# Exploring a minibinder's interface with an SCP2 domain

The target is an SCP2 domain-containing protein from Bacillota.

Target sequence: MTKESIPSAENFFQEYWKDAKTKEDGLAEELCGTLQFDFRPSEDGVFVIRVENGKLLPLERTAVPNPTMSIRVGFPDFYKVKIGEEKFWKLLLFRKVKISGDKSFTKNFAAAGIN

Starting minibinder: PSPEERRRLKEALARLFQRLENADAATLQRVADRFTRLRRENAGDELMEMAYDYVMMFVAFKNVQLAYFPPQ

The two are predicted to dock like this:
């Protein structure tokens, strides 16, 4: 029996985006911005969640030059944190994750109940 | 800041983040507000700038983690 049943990043983010889309009415009507999850150089690649005027656009796979906020990390570590098998503060303090941009941007997602 | 000061800061931040592991959004916002104020009050302090950066990164991530429900 394998213990490493980490989903593909593609499947994870397709499900995440679908759930987020059902909650988009909680986003401010004027909200615009991009939340980038950057798993490079791994083949998992990049996922960008774009918001325009409070609406989520279709999930993007192309890195944006100046995202509103970007999270760079390995997808296996990211997933383990999301399911409680790893502590985010360890990744942060051991420099395994980098967050850049407007670090208040994700408050908008939290307020809408997204993630 | 010296290597010793950086290490002490990281140890203090580890203790803080462990306490915040299950914090709700309101608590995370209060912590963010406190460090925003501390940064403003300590302009030019490189250790405070580092602390602020780590805290804001922690809070930014926890804000997207709150809706995810690990096994429980």
């Amino acid at each position: 029996m394998t213990k490493e049943s980490i989903p593909s990043a593609e499947n994870f983010f397709q499900e995440y985006w679908k759930d987020a889309k059902t909650k988009e009415d909680g986003l401010a009507e004027e909200l615009c911005g991009t939340l980038q999850f950057d798993f490079r150089p791994s083949e998992d690649g990049v996922f960008v969640i774009r918001v325009e005027n409070g609406k989520l656009l279709p999930l993007e796979r192309t890195a944006v030059p100046n995202p509103t906020m970007s999270i760079r990390v390995g997808f296996p570590d990211f997933y383990k944190v999301k399911i409680g098998e790893e502590k985010f503060w360890k990744l942060l303090l051991f420099r395994k994750v980098k967050i850049s941009g407007d670090k208040s941007f994700t408050k908008n997602f939290a307020a809408a109940g997204i993630n | 800041p010296s290597p010793e000061e950086r290490r002490r800061l990281k140890e203090a931040l580890a203790r803080l983040f462990q306490r915040l592991e299950n914090a709700d959004a309101a608590t995370l916002q209060r912590v963010a507000d406190r460090f925003t104020r501390l940064r403003r009050e300590n302009a030019g302090d490189e250790l405070m700038e580092m602390a602020y950066d780590y805290v804001m990164m922690f809070v930014a991530f926890k804000n997207v983690q709150l809706a995810y429900f690990p096994p429980q």

All structures and binding outcomes here are computational estimates, and none has been measured.

## Round 1

What are the binder replacements A to I at position 14, M to F at 57, A to N at 60 and L to T at 66 likely to do to binding?

Prediction: Likely diminish it sharply. In the starting design, our first incumbent, A14 rests on target W89, M57 on target L92, I99 and K103, and A60 on target M69 and K103. The variant cannot be placed reliably. Larger side chains may crowd these sites, but no single replacement can be blamed.

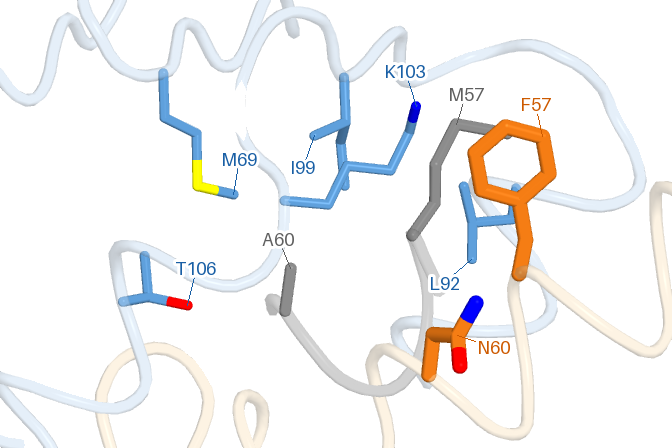
M to F at 57 and A to N at 60 near target M69, L92, I99 and K103, with old side chains gray, new ones orange and target residues blue. Only one of the repeated predictions is pictured each time, with dashes for its possible hydrogen bonds; a bond that most other predictions lack is treated as absent in the text.

## Round 2

Does the variant with M to Y at position 57 and N to D at 63 bind less well than the incumbent?

Prediction: Yes, far less well, and its position on the target is uncertain. A rigid ring may fit poorly where flexible M57 meets target L92 and I99. Aspartate also adds charge where neutral N63 lies against target T106, K107 and A110. Either could matter.

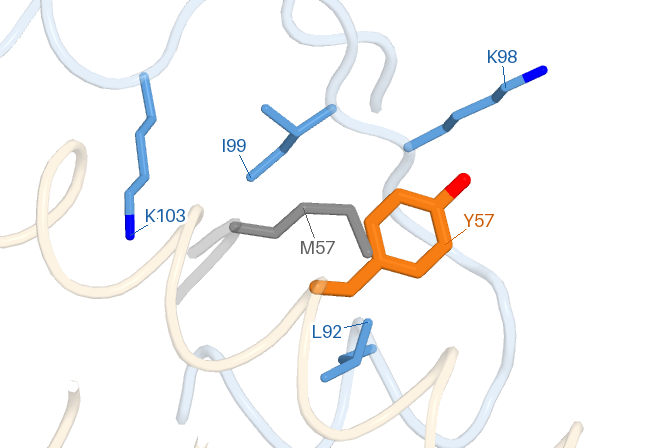
M to Y at 57 beside target L92, K98, I99 and K103.

## Round 3

What is the expected outcome of K to E at position 10, E to K at 21, Q to A at 65 and Y to R at 68?

Prediction: Probably much weaker binding. Reversing binder K10's charge could ease repulsion from target R95, but reversing E21 gives up its salt bridge to target K87. Binder Q65 and Y68 only graze the target beforehand. With no dependable model of the new complex, the cause stays open.

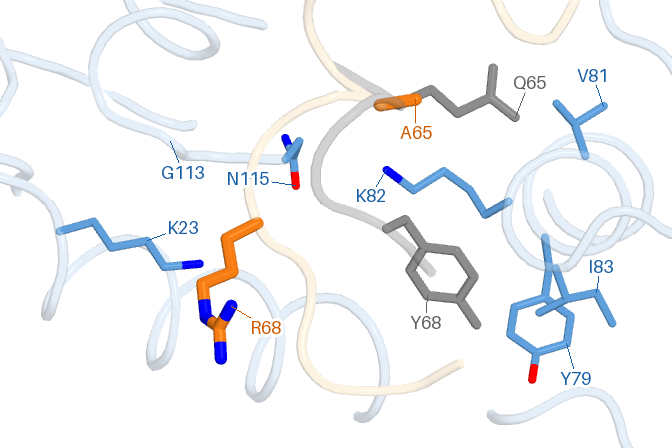
Y to R at 68 and Q to A at 65, overlaid on the earlier pose near target K82, I83 and N115.

## Round 4

How do A to K at position 14, Q to N at 18, Y to S at 54 and N to D at 63 affect complex formation?

Prediction: It is strongly disfavored, and no convincing arrangement emerges. Binder A14 and Q18 originally touch target W89, while Y54 covers target L92 and L93. Serine would offer those leucines much less nonpolar surface, one possible cause among several.

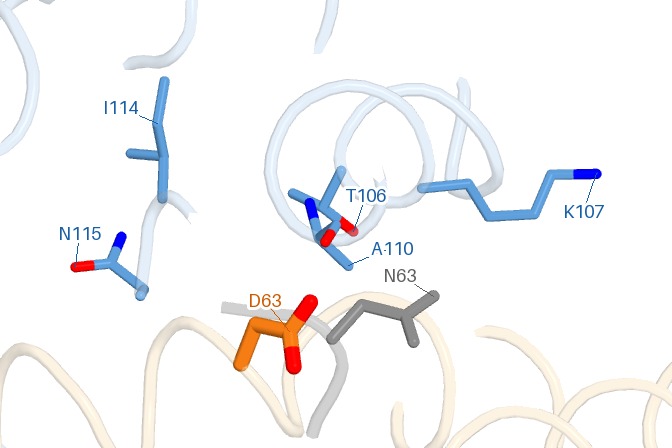
N to D at 63, overlaid on the earlier pose near target T106, K107 and A110.

## Round 5

Do A to L at position 14, Q to S at 18, Q to L at 29 and F to Y at 61 leave binding better or worse?

Prediction: Much worse. The replacements alter binder contacts with target W89, a glancing approach to target K107, and the ring lodged among target F78, V81 and F88. The variant has no trustworthy placement, so the contacts cannot identify a culprit.

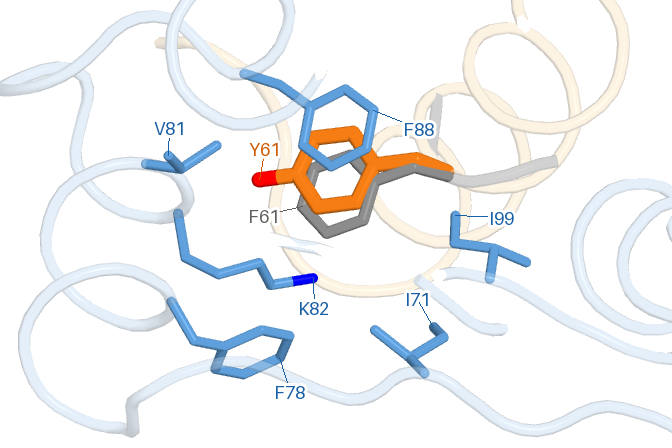
F to Y at 61, overlaid on the earlier pose near target F78, V81 and F88.

## Round 6

Would F to A at position 58 make the binder bind any differently?

Prediction: Yes, more weakly. Binder F58 lies against target W89, whereas alanine touches target F88 instead. Binder F17 and E21 also pick up F88, but E21 loses its salt bridge and L66 its backbone hydrogen bond to target N115. The new contacts apparently cannot make up for these losses and the missing aromatic ring.

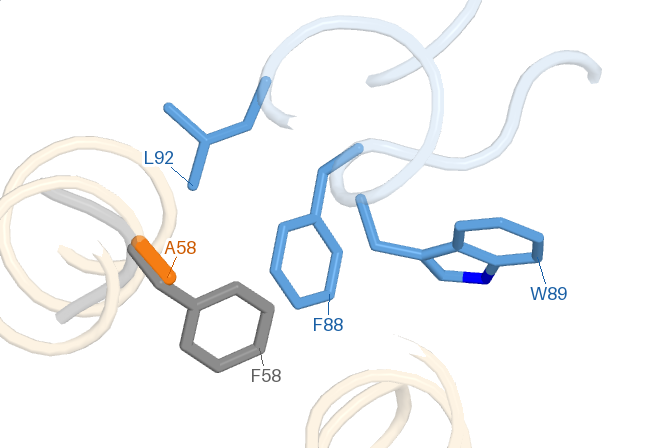
F to A at 58 beside target F88, W89 and L92.

## Round 7

What are Y to F at position 54, M to F at 57, L to F at 66 and P to E at 71 likely to do to binding?

Prediction: Likely reduce it greatly, leaving no well-defined complex. In the incumbent, Y54 and M57 share target L92, while loop residue P71 has no stable partner. An aromatic at 57 again accompanies a large loss, which is suggestive, although it always comes with other replacements.

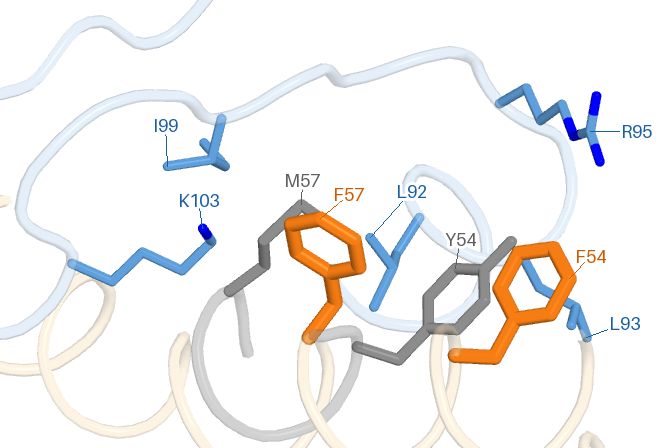
M to F at 57 and Y to F at 54 near target L92, L93 and I99.

## Round 8

Does the variant with L to F at position 13 bind less well than the incumbent?

Prediction: Yes, far less well. L13, on the binder's first helix, meets target L93, and this replacement alone leaves the complex unresolved. Both side chains are hydrophobic, so shape or size is the likely problem: a broad ring may not fit where branched leucine does.

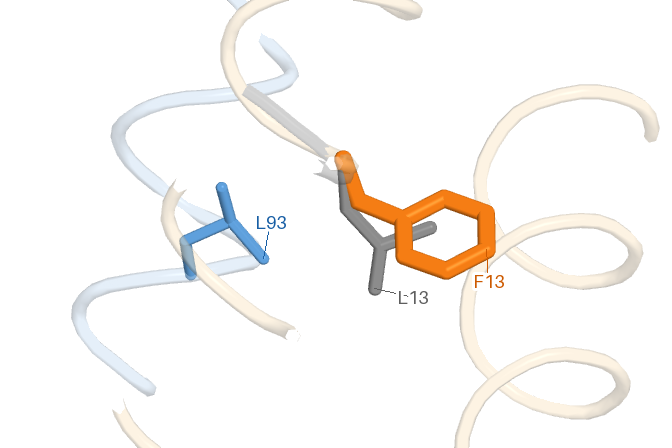
L to F at 13, overlaid on the earlier pose beside target L93.

## Round 9

What is the expected outcome of Q to V at position 18?

Prediction: Probably unchanged binding. Valine leans on target W89 as glutamine does, suggesting that this contact does not need an amide. Binder L66 loses its backbone hydrogen bond to target N115 at no evident cost. The incumbent keeps Q18.

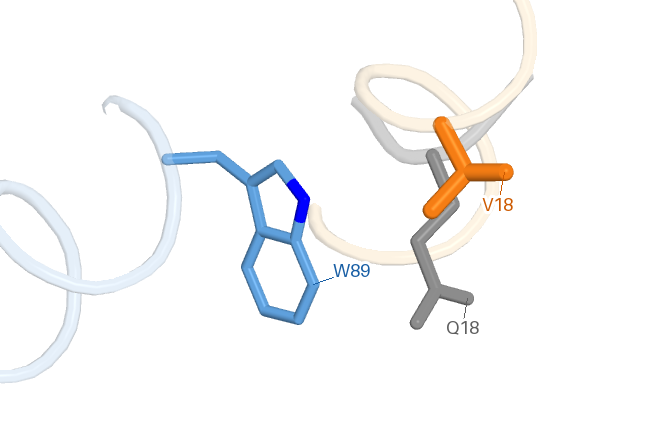
Q to V at 18 beside target W89.

## Round 10

How do E to F at position 21 and F to L at 61 affect complex formation?

Prediction: It is strongly disfavored, with no reliable binding geometry. Phenylalanine cannot reproduce binder E21's salt bridge to target K87, and leucine may fill the space among target F78, V81 and F88 less completely than F61. These effects cannot be separated here.

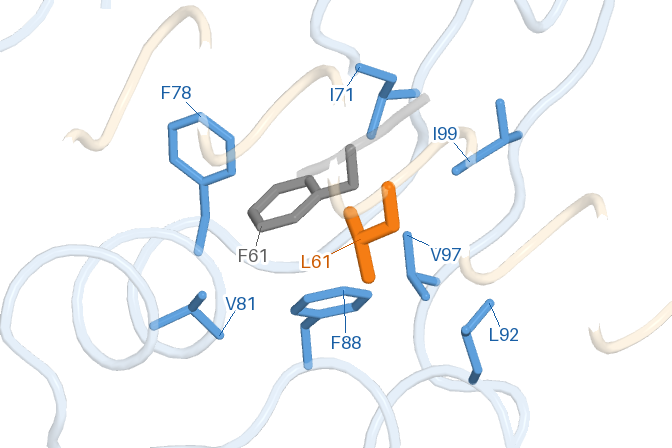
F to L at 61 among target F78, V81, F88 and I99.

## Round 11

Do E to Y at position 21 and F to R at 58 leave binding better or worse?

Prediction: Far worse. Tyrosine removes the negative charge facing target K87, while arginine puts a positive charge where a hydrophobic ring meets target W89. Both are plausible costs, though the modelled complex is too uncertain to confirm either.

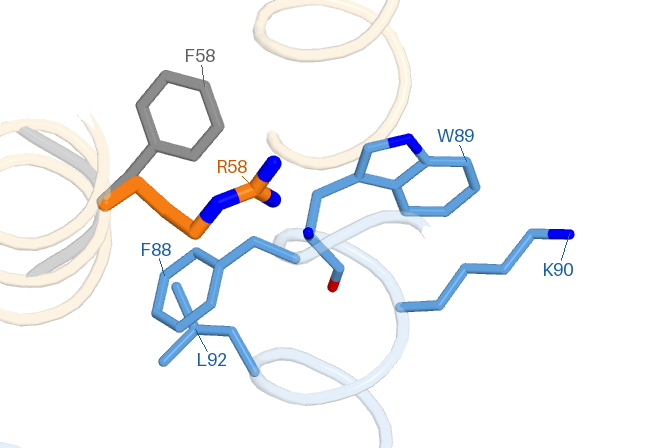
F to R at 58, overlaid on the earlier pose near target F88, W89 and K90.

## Round 12

Would M to Q at position 57 make the binder bind any differently?

Prediction: Yes, more strongly. At this site on the binder's third helix, glutamine keeps methionine's contacts with target L92, I99 and K103 and adds a hydrogen bond to the I99 backbone. Similar reach with a polar tip seems to suit this target strand. Binder D53 also gains salt bridges to target K98 and K103, although L66 loses its backbone bond to target N115. The Q57 variant becomes the incumbent.

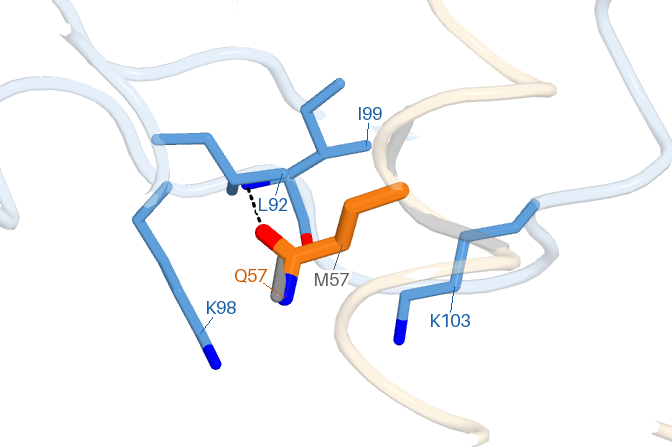
M to Q at 57 beside target L92, K98, I99 and K103.

## Round 13

What are Q to N at position 18 and F to E at 61 likely to do to binding?

Prediction: Likely weaken it severely, with no credible placement remaining. Asparagine shortens a side chain touching target W89, and glutamate brings charge to the nonpolar site formed by target F78, V81 and F88. Burying charge is costly, so E61 is the likelier suspect, but it is not tested alone.

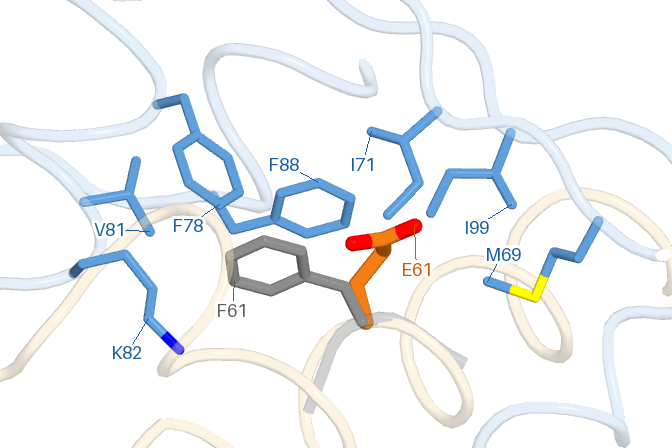
F to E at 61, overlaid on the earlier pose near target F78, V81 and F88.

## Round 14

Does the variant with Q to G at position 18 bind less well than the incumbent?

Prediction: No, about as well. Glycine retains only a trace of contact with target W89. Among other shifts, binder K10 gains a hydrogen bond to the target L93 backbone, while D53 loses its salt bridge to target K103. The side chain at 18 appears dispensable, but with no gain the incumbent stays.

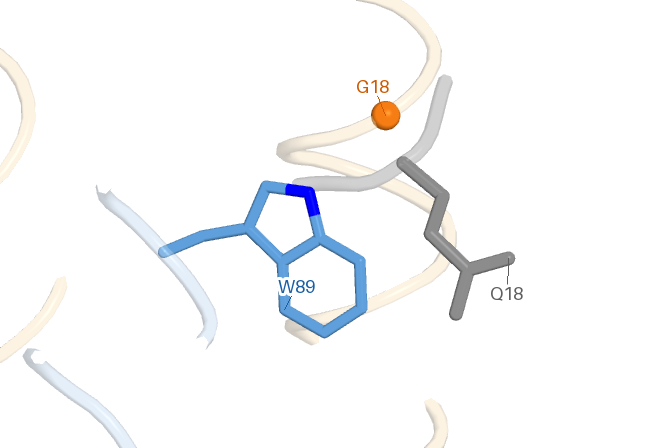
Q to G at 18 beside target W89.

## Round 15

What is the expected outcome of L to I at position 66 and A to F at 67?

Prediction: Probably improved binding. Both old residues sit by target N115, L66 only loosely. Now I66 meets target A110, and F67 nestles among target A20, K23, L27, L56, F109 and A112, with its backbone hydrogen-bonded to K23. Filling this largely hydrophobic site plausibly drives the gain, though I66 may contribute. Both replacements are carried forward.

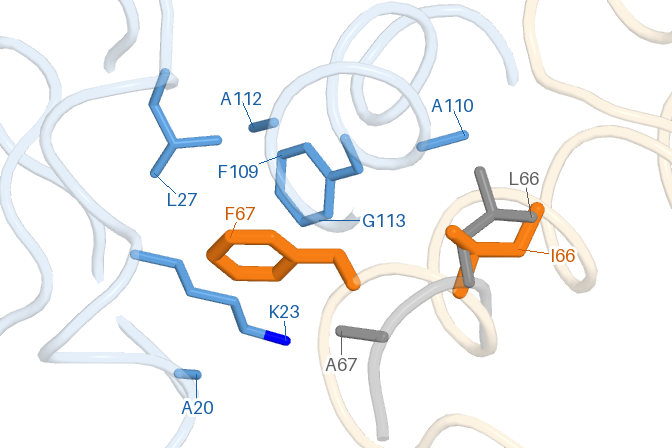
A to F at 67 and L to I at 66 near target K23, L27, F109 and A110, with the old binder overlaid on the new pose.

## Round 16

How do F to W at position 67 and F to W at 69 affect complex formation?

Prediction: It is strongly disfavored. The binder shifts, and W67 exchanges the site F67 occupied for a backbone hydrogen bond with target N115. Binder loop residue F69 sits among target F12, Y16, F37, F78 and K82, whereas W69 merely brushes K82 and I83. Tryptophan may be too bulky for one or both sites.

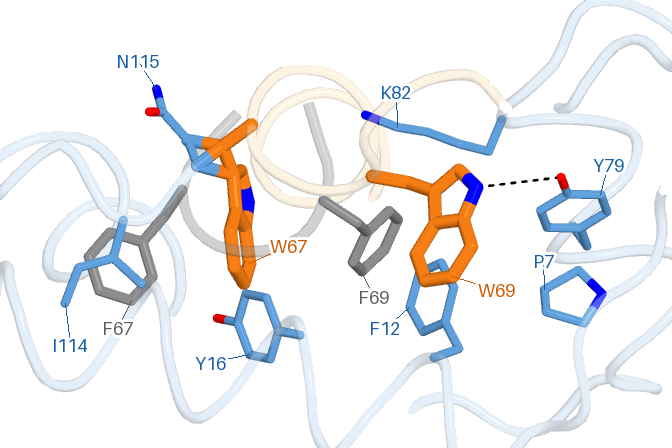
F to W at 67 and 69, with target F12, Y16, K82 and N115.

## Round 17

Do Y to E at position 54 and F to Y at 69 leave binding better or worse?

Prediction: Much worse. The binder shifts again. E54 keeps target L92 but loses L93, and Y69 finds no lasting contact in place of the aromatic cluster around F69. Added polarity may be unwelcome at either hydrophobic site.

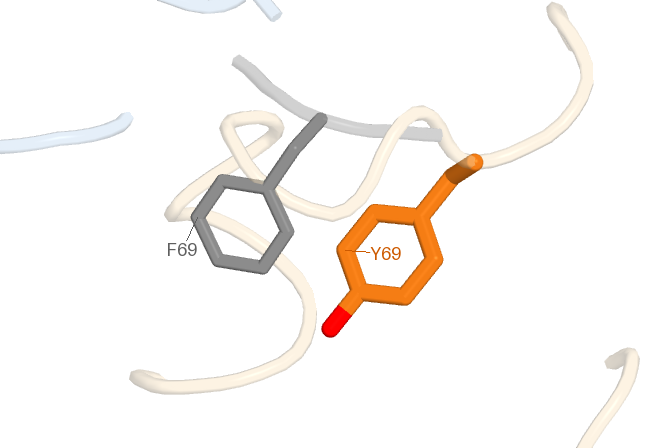
F to Y at 69, with the old binder overlaid on the new pose and no target residue near enough to draw.

## Round 18

Would F to Y at position 61 make the binder bind any differently?

Prediction: No, essentially no differently. Tyrosine keeps the ring's contacts with target F78, V81 and F88, though it loses I99. This tolerance of a hydroxyl hints that the loss in round 5 involves the other replacements, although the surrounding design has since changed. The incumbent keeps F61.

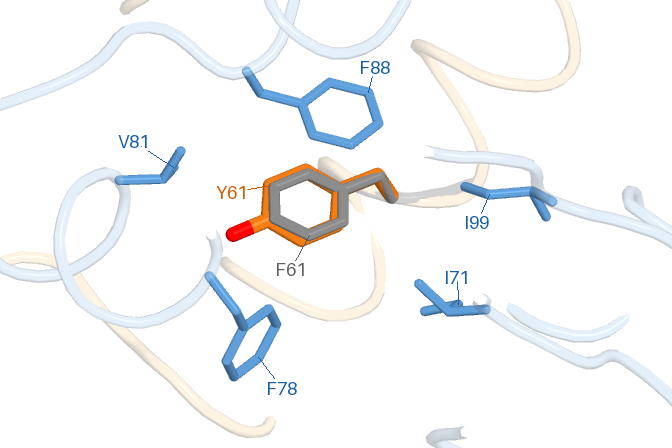
F to Y at 61 among target I71, F78, V81, F88 and I99.

## Round 19

What are F to Y at position 61, N to H at 63, V to L at 64 and Y to L at 68 likely to do to binding?

Prediction: Likely enhance it. Y61 retains target V81 and F88 but leaves F78 and I99. H63 keeps target T106 and K107 and adds A110, giving up a hydrogen bond to the T106 backbone. L64 holds target F37 and T106 but loses L35. L68 keeps target I49 and trades Y16, W17 and A20 for F37.

The leucines may fit better around target F37, but the contacts do not clearly explain the gain. Since Y61 alone is neutral, the other replacements or the combination probably matter. All four enter the incumbent.

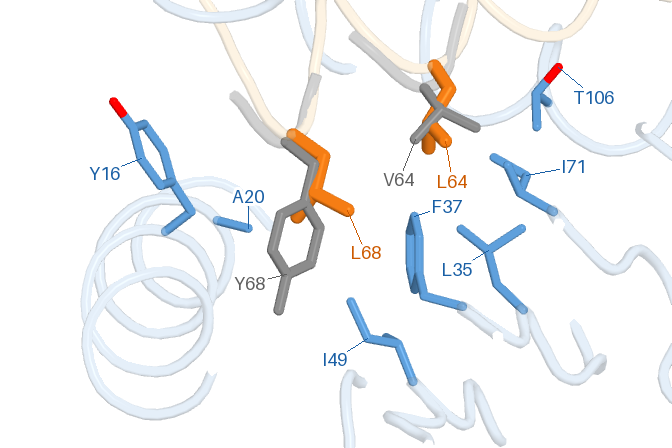
Y to L at 68 and V to L at 64 near target L35, F37, I49 and T106.

## What this target wants from a binder

The best design is the round 19 variant, predicted to bind far better than the start. It carries Q57, Y61, H63, L64, I66, F67 and L68.

Final sequence: PSPEERRRLKEALARLFQRLENADAATLQRVADRFTRLRRENAGDELMEMAYDYVMQFVAYKHLQIFLFPPQ

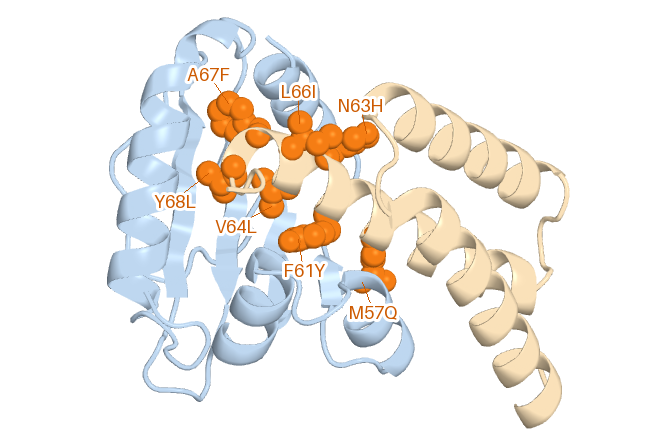
The final complex, with the target pale blue, the binder pale orange and side chains that differ from the start as orange spheres.

The predictions favor a largely hydrophobic interface carried by the binder's third helix and following loop. They favor aromatic rings: Y54 over target L92 and L93, F58 against target W89, F or Y at 61 by target V81 and F88, F67 by target L27 and F109, and F69 in the cluster around target F12 and Y16. I66 is favored together with F67, and H63, L64 and L68 as a group with Y61.

Polar groups appear useful where they find partners, as Q57 does in the target I99 backbone and D53 in target K98. On the binder's first helix, L13, A14 and F17 cover target L93 and W89, while position 18 tolerates valine or glycine.

The clearest replacements to avoid are phenylalanine at 13 and alanine at 58. More tentatively, because they come in combinations, the predictions also disfavor aromatics at 57, charge at 54, 58, 61 or 63, tryptophan at 67 or 69, and tyrosine at 69.